# Fitting a minibinder to a YlxR domain

The surface this binder covers is built largely from strands and loops, with arginines and lysines set among tyrosine, histidine and methionine side chains. It belongs to a YlxR domain-containing protein from Cyanophyceae. All structures here are computer models, and all binding effects are predicted from them rather than measured.

Target sequence: MKPNHRRCVSCRKVGPKEAFWRLVRLYPSHQVQLDRGMGRSVYLCPEAECLKVAQKKNRLGRSLKASVSNEIYQTLWQRLATSSPASQYQPNGQEIPNPNRVNSQPPI

Starting 69-residue binder: QIELDVNYLYDVNDKKEEVEAAMITKDGRLVAILETGKIYIIDKNGISYSYDYEVTLEEDGIRITKKQQ

Computed backbone of the complex, before any changes:
């Protein structure tokens, strides 16, 4: 597999890493966050079926060897609710505000 | 330094080891911090250079092998 390619933890689809959401367990804190950071990582298709399976089976937490907060799942579901490829250009939590979002991620 | 997005490495004995964090320093060394706390430091200008060893990036891992003659 090419170095810039990754595999979805849920459906195993292979593609360029930009086609996926990234979660990272930060070194050295082991805090889990979206998108940026140095540490152990896992990739997920930005699709409801993949997120649903990952959440139900705890595939993200098992792969990261760390707990994934409900806040992160709520953020990912909110990304799907906006469902616009253009709104995904700024994954730092600066997307369109949504009243169902229980938290806002500040830019890192 | 350049942060590397890798989760594992294979050592010269083909043993898989889990990586916590990895980077390439400004002077070209590869540094990998393992989940066990062990630290690998590989000299010789990082990934693009190897006369005795090759460092290969895989999907989310690093493979270290002796260069084939």
């Amino acid at each position: 597999m090419k170095p810039n390619h990754r595999r979805c933890v849920s459906c195993r689809k292979v593609g360029p890493k930009e086609a996926f959401w990234r979660l990272v367990r930060l070194y050295p804190s082991h805090q889990v966050q979206l998108d940026r950071g140095m540490g152990r990582s896992v990739y997920l298709c930005p699709e409801a079926e993949c997120l649903k399976v990952a959440q139900k089976k705890n595939r993200l937490g098992r792969s990261l060897k760390a707990s994934v907060s409900n806040e992160i799942y709520q953020t990912l579901w909110q990304r799907l609710a906006t469902s616009s490829p253009a709104s995904q250009y700024q994954p730092n939590g600066q997307e369109i505000p949504n009243p169902n979002r229980v938290n806002s991620q500040p830019p890192i | 330094q350049i942060e590397l997005d890798v989760n594992y490495l294979y050592d010269v004995n083909d043993k898989k080891e889990e990586v916590e964090a990895a980077m390439i320093t400004k002077d070209g060394r590869l540094v990998a911090i393992l989940e066990t706390g062990k630290i690998y430091i590989i000299d010789k200008n990082g990934i693009s250079y190897s006369y005795d060893y090759e460092v290969t990036l895989e999907e989310d891992g690093i493979r270290i092998t002796k260069k084939q003659q």

Each trial mutates the baseline, meaning the best design so far, and is compared with it. Mutations are always in the binder and carry forward only where stated.

## The central strands and neighboring loops

Trial 1. Claim: the N7L variant is a better binder than the baseline. Agree or disagree?

Prediction: Disagree; it binds worse. The binder's loop residue N7 rests against target R40 and hydrogen-bonds to the backbone of target S41. Leucine's side chain cannot make that bond, which may be why the variant has no reliable modelled position on the target.

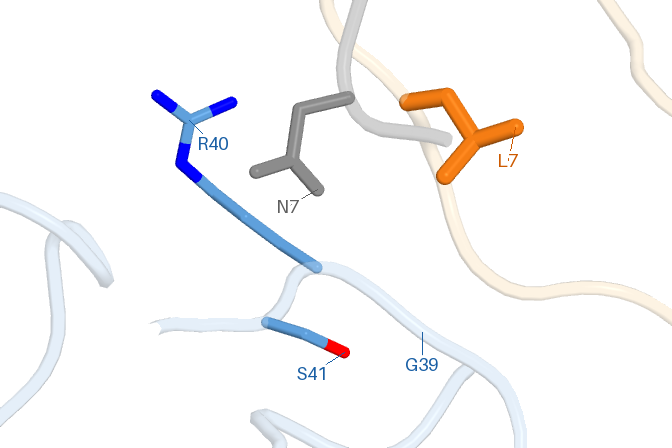
N7L near target G39, R40 and S41, with the old side chain gray, the new one orange and target residues blue. Dashes in these pictures mark polar contacts in a single prediction; some don't hold up in repeat predictions, and the text doesn't count them.

Trial 2. Are E3L and A21I together likely to make the binder stickier?

Prediction: No, likely less sticky. Binder E3, in a loop, touches target M38, while A21, in the binder's second strand, meets target Y27 and M38. More hydrophobic side chains might seem suited to these partners, but the resulting pose is uncertain, and this pair alone cannot assign blame.

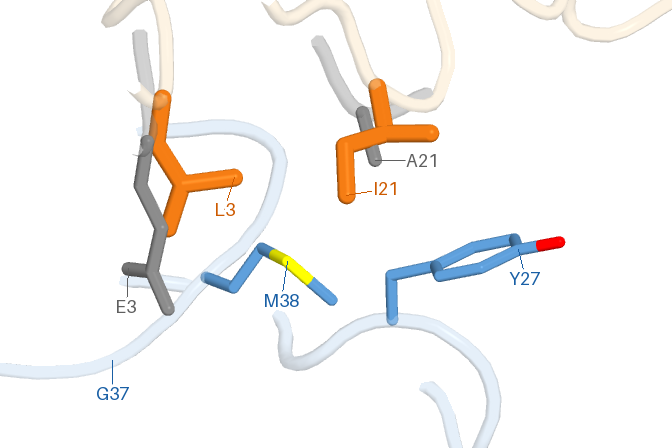
A21I and E3L with target Y27, G37 and M38.

Trial 3. What would you expect if E20K were applied to the binder?

Prediction: Expect weaker binding, likely. On the second strand, binder E20 lies against target Y27, hydrogen-bonds to target H30 and pairs backbone to backbone with target R40. No dependable pose emerges with lysine, whose positive charge is plausibly unwelcome near target R25.

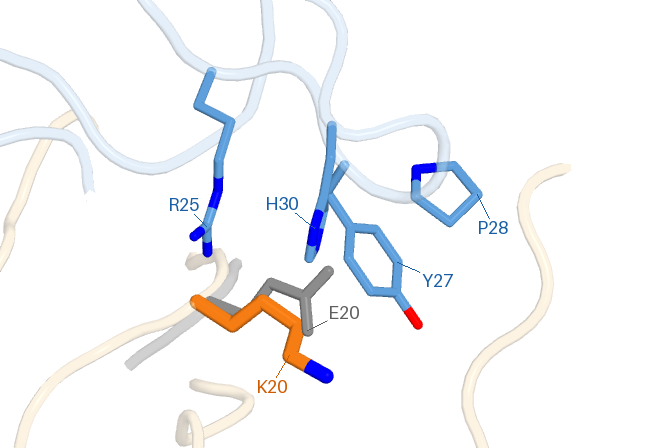
E20K with target R25, Y27, P28 and H30.

Trial 4. Before E3K and D60K go on the order sheet, do they hurt binding?

Prediction: Yes, binding suffers. Binder E3 contacts target M38, and loop residue D60 only grazes target R6. Reversing both charges probably makes a poorer match for this basic surface, though the complex is too uncertain to show how.

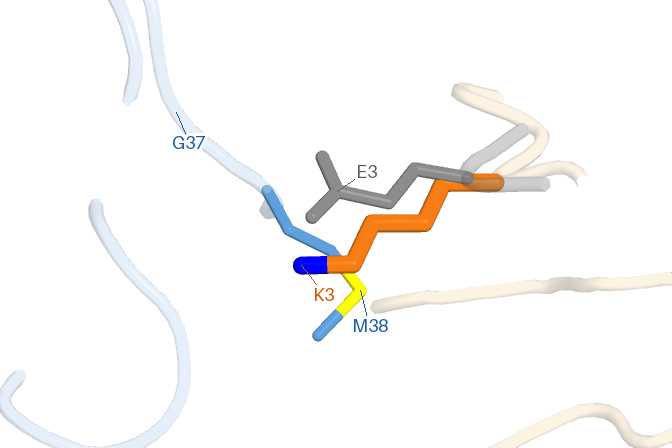
E3K with target G37 and M38.

Trial 5. Claim: E3L alone improves on the baseline. Agree or disagree?

Prediction: Disagree; it binds worse. Leucine is therefore a liability even without A21I. E3's contact with target M38 does not explain why, and the variant cannot be placed with confidence. The lost negative charge may matter.

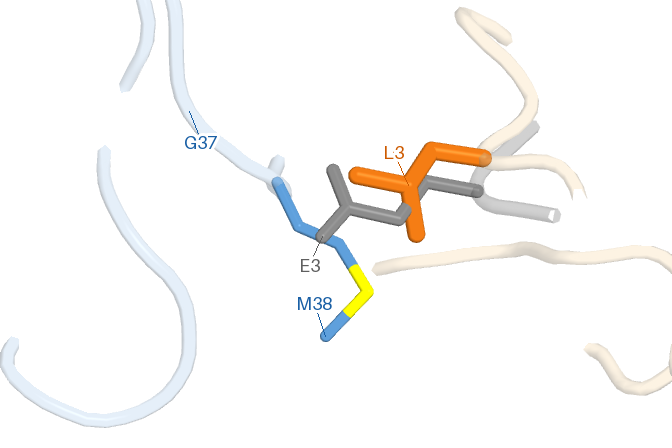
E3L with target G37 and M38.

Trial 6. Is M23L with E35K likely to make the binder stickier?

Prediction: No, likely less sticky. The binder's second-strand M23 lies against target M38, and its loop residue E35 forms a salt bridge with target R25. Lysine would turn that attraction into repulsion, but the pose is unresolved and M23L could also contribute.

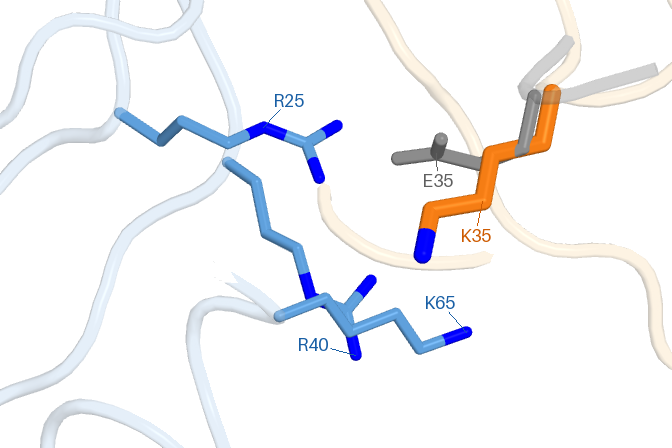
E35K with target R25, R40 and K65.

Trial 7. What would you expect from E20D?

Prediction: Expect stronger binding, probably. Aspartate keeps the contacts with target Y27, H30 and the R40 backbone, while adding packing against H30 and a salt bridge to target R25. Being one methylene shorter, it seems to put the same charge in a better place. E20D joins the baseline.

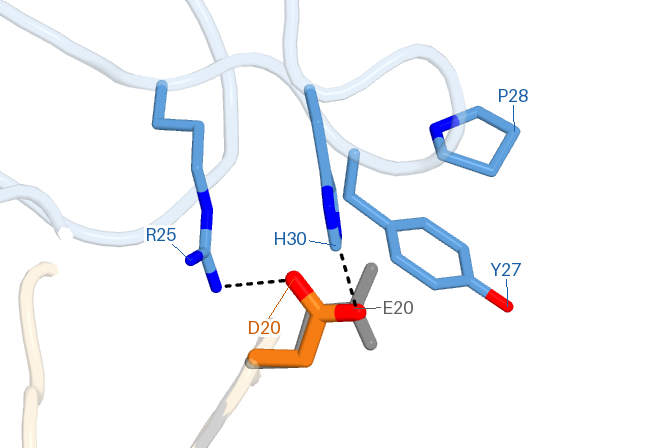
E20D with target R25, Y27, P28 and H30.

## The second strand and positions outside the interface

Trial 8. Before ordering N45D with Q68K, should we expect any harm to binding?

Prediction: No, the pair is essentially neutral. Neither loop position makes lasting contact with the target, before or after, and the charge changes cancel. Binder E59 stops packing against target R6, at no evident cost. Neither mutation is kept.

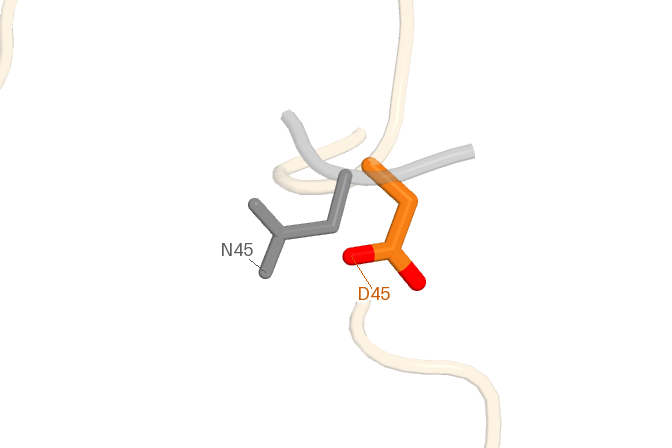
N45D, with no target residue close enough to draw.

Trial 9. Claim: the E18R variant outperforms the baseline. Agree or disagree?

Prediction: Disagree; it binds far worse. Binder E18, on the second strand, forms salt bridges with target R40 and K65. Arginine would put a bulky positive group beside these positive partners, a likely reason that no convincing complex appears.

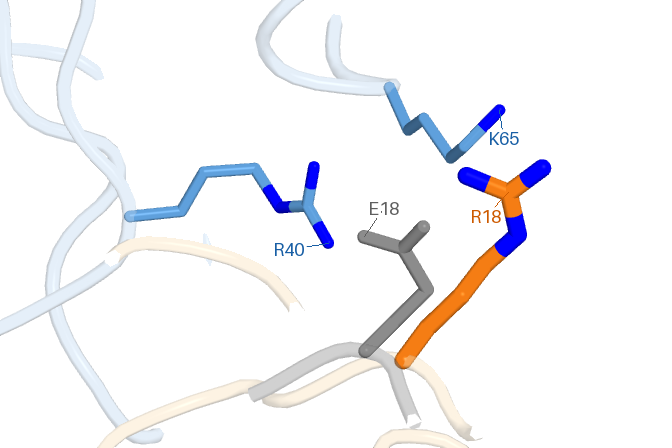
E18R with target R40 and K65.

Trial 10. Is I47Y likely to make the binder stickier?

Prediction: Yes, likely stickier. Neither isoleucine nor tyrosine at this loop position touches the target consistently, and elsewhere binder E59 loses its packing against target R6. The contacts do not explain the gain. I47Y joins E20D in the baseline.

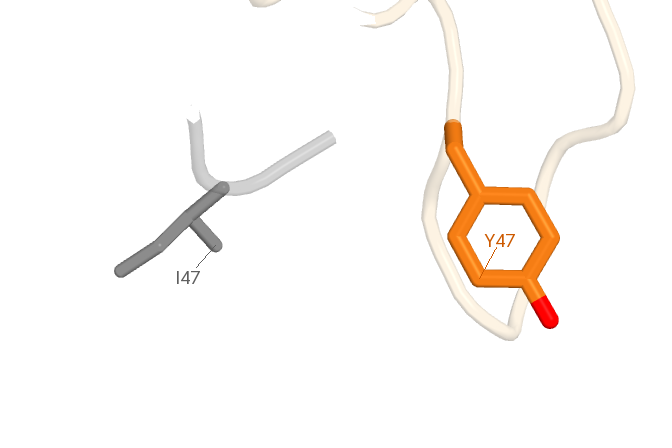
I47Y, with no target residue near enough to show.

Trial 11. What would you expect if the binder carried E18Q?

Prediction: Expect roughly unchanged binding. Glutamine trades the salt bridges with target R40 and K65 for a hydrogen bond to R40. Read alongside E18R, this suggests that a neutral polar side chain of similar size suffices here, while a larger positive one is costly. The baseline keeps E18.

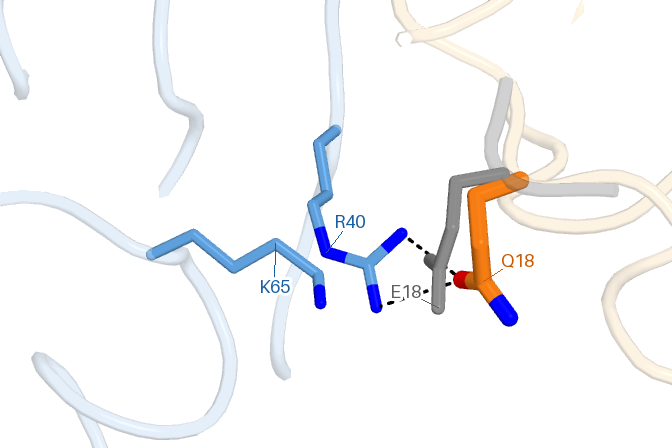
E18Q with target R40 and K65.

Trial 12. Before D20V goes on the order sheet, does it hurt binding?

Prediction: Yes, binding suffers badly. Valine can replace neither D20's salt bridge to target R25 nor its hydrogen bond to target H30, and the variant finds no trustworthy pose. Whatever packing it might offer target Y27 apparently cannot compensate.

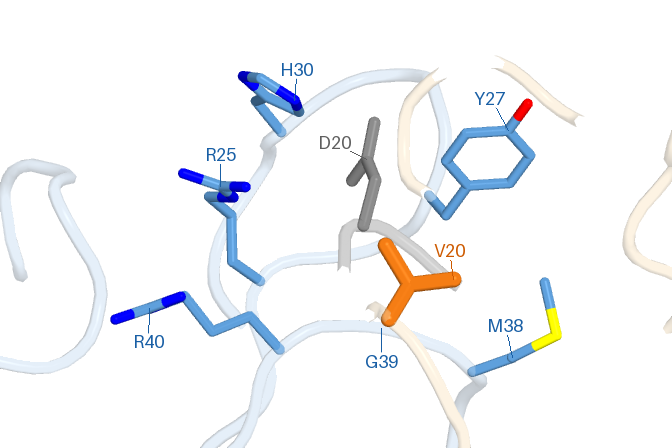
D20V with target R25, Y27, H30 and M38 through R40.

Trial 13. Claim: K15I with I42L makes a better binder. Agree or disagree?

Prediction: Disagree; it binds far worse. Neither K15, on the binder's second strand, nor I42, on its fourth, steadily engages the target, so contacts offer no explanation. The variant's placement is uncertain. Either mutation might disturb the binder's own fold, but that is conjecture.

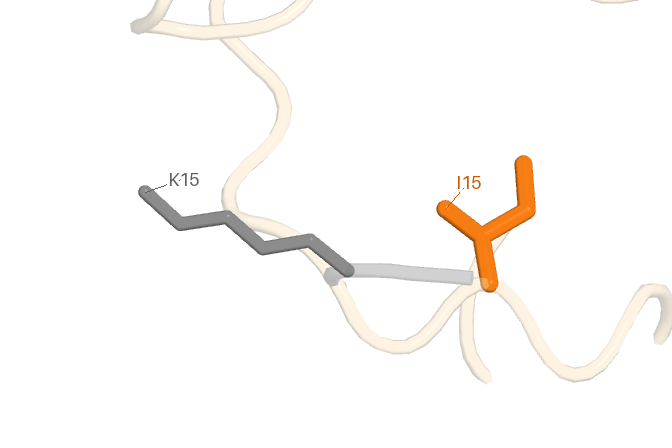
K15I, with no target residue within drawing range.

## Around target M38 and R40

Trial 14. Is E3T likely to make the binder stickier?

Prediction: No, likely less sticky. Threonine sits against target M38 just as glutamate does. It is shorter and uncharged, but the contact itself gives no clear reason for the decline.

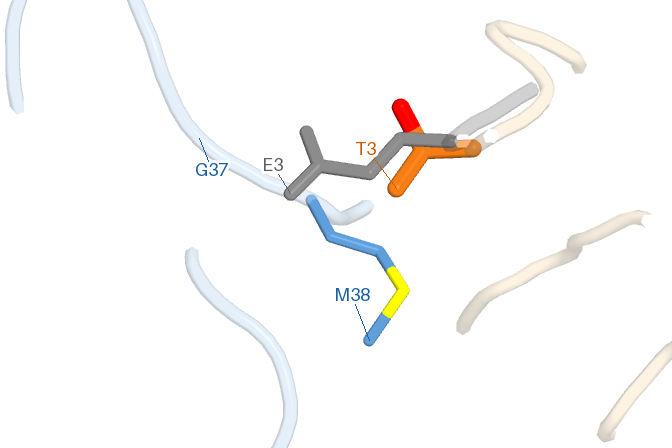
E3T with target G37 and M38.

Trial 15. What would you expect from D20E in the present baseline?

Prediction: Expect weaker binding, likely. Glutamate still meets target Y27 and H30 and pairs with the backbone of target R40, but the salt bridge to target R25 disappears. This mirrors trial 7 and supports the idea that length matters here as well as charge.

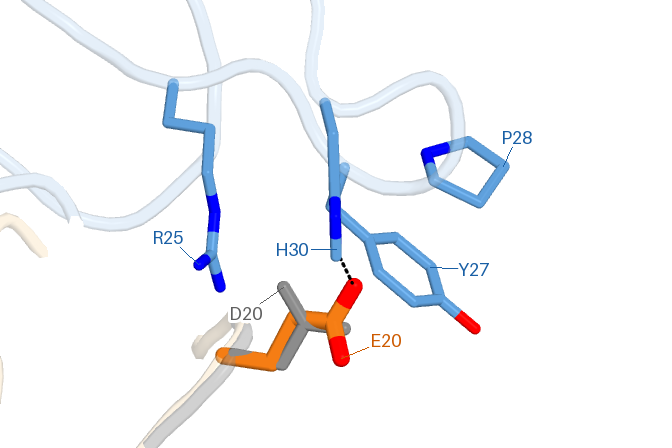
D20E with target R25, Y27, P28 and H30.

Trial 16. Before we order N7Q, does it hurt binding?

Prediction: Yes, severely. Glutamine keeps the amide but extends it by one methylene, and no well-defined pose results. Together with N7L, this suggests that lying against target R40 while bonding to the backbone of target S41 takes both asparagine's polarity and its short reach.

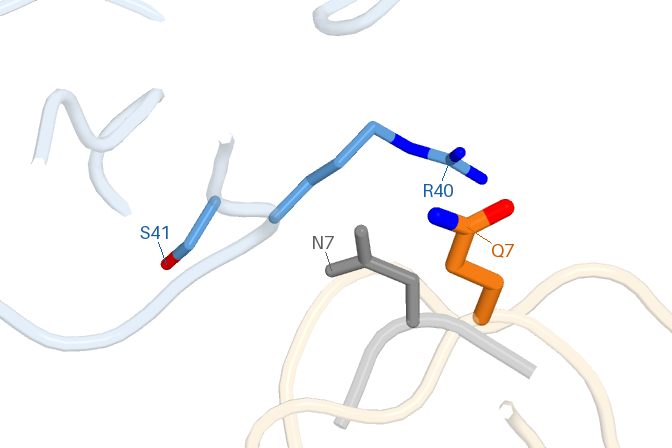
N7Q with target R40 and S41.

Trial 17. Claim: E3T with G61A beats the baseline. Agree or disagree?

Prediction: Agree, it binds better. Binder T3 keeps the contact with target M38, while position 61, on the sixth strand, has no persistent target contact either way. Elsewhere, binder E35 gains salt bridges with target R40 and K65, and binder E59 settles against target H5.

E3T alone fares worse against this same baseline, so G61A makes the difference, at least alongside T3. Alanine restricts the backbone more than glycine does and may subtly adjust how the binder sits. Both mutations carry forward.

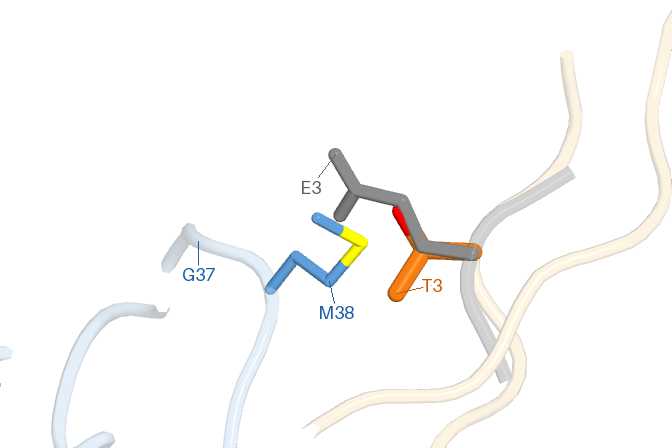
E3T beside target G37 and M38.

Trial 18. Are E35K and D60T likely to make the binder stickier?

Prediction: No, likely far less sticky. Binder E35 now forms salt bridges with target R25, R40 and K65, and binder D60 with target R6. Lysine reverses one charge and threonine removes the other. Both plausibly hurt, but the pose is unreliable and their shares cannot be separated.

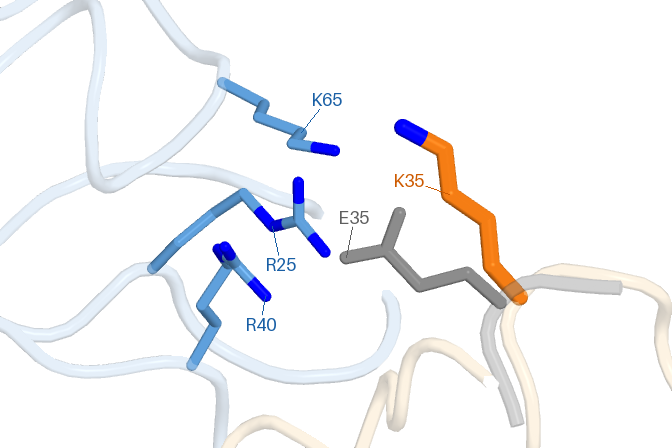
E35K beside target R25, R40 and K65.

Trial 19. What would you expect from A21Q?

Prediction: Expect much weaker binding, likely. Glutamine still touches target Y27 and M38, and binder N7 gains a backbone hydrogen bond to target R40. However, binder D5, D20 and M23 lose their packing against target Y43, H30 and M38, respectively. The larger side chain may wedge the surfaces apart, which would also fit the variant containing A21I.

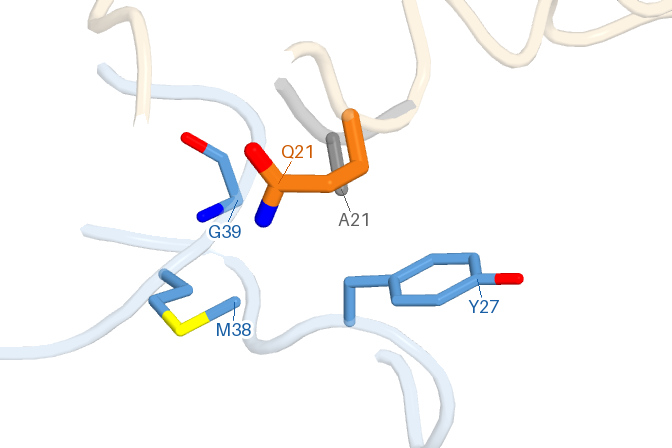
A21Q with target Y27, M38 and G39.

## The whole interface

The best design in the series comes from trial 17. It carries E3T, E20D, I47Y and G61A, has a confidently modelled interface, and is predicted to bind far better than the start.

Final sequence: QITLDVNYLYDVNDKKEEVDAAMITKDGRLVAILETGKIYIIDKNGYSYSYDYEVTLEEDAIRITKKQQ

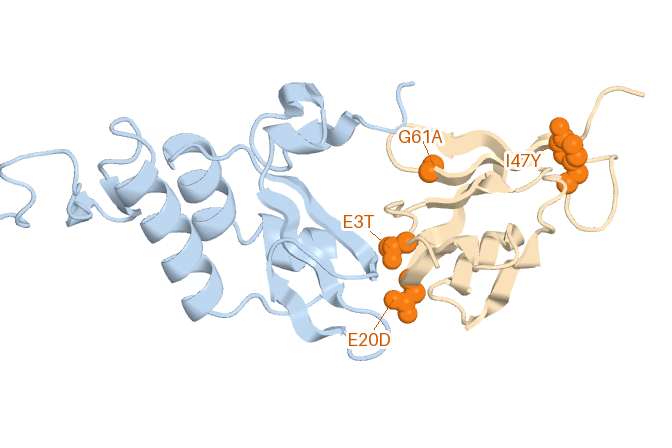
The final complex, with the target pale blue, the binder pale orange and side chains that differ from the start as orange spheres.

The predictions favor an acidic binder face opposite the target's basic residues. Binder D5, never varied here, forms salt bridges with target R6, K17 and R22 and hydrogen bonds with S41 and Y43. Binder E35 engages target R25, R40 and K65, while binder E59 and D60 pair with target R7 and R6, respectively. Position 18 accepts glutamate or glutamine.

They also favor short side chains at particular binder positions: aspartate at 20 for target R25 and H30, asparagine at 7 for the backbone of target S41, and alanine at 21. That alanine joins binder T3, M23 and I33 in covering the patch formed by target Y27 and M38. Binder Y47 and A61 seem to help indirectly, and T3 is favored only in company with A61.

The changes to avoid, by these predictions, are new positive charges on the binding face, longer or purely hydrophobic side chains at positions 7 and 20, and added bulk at 21.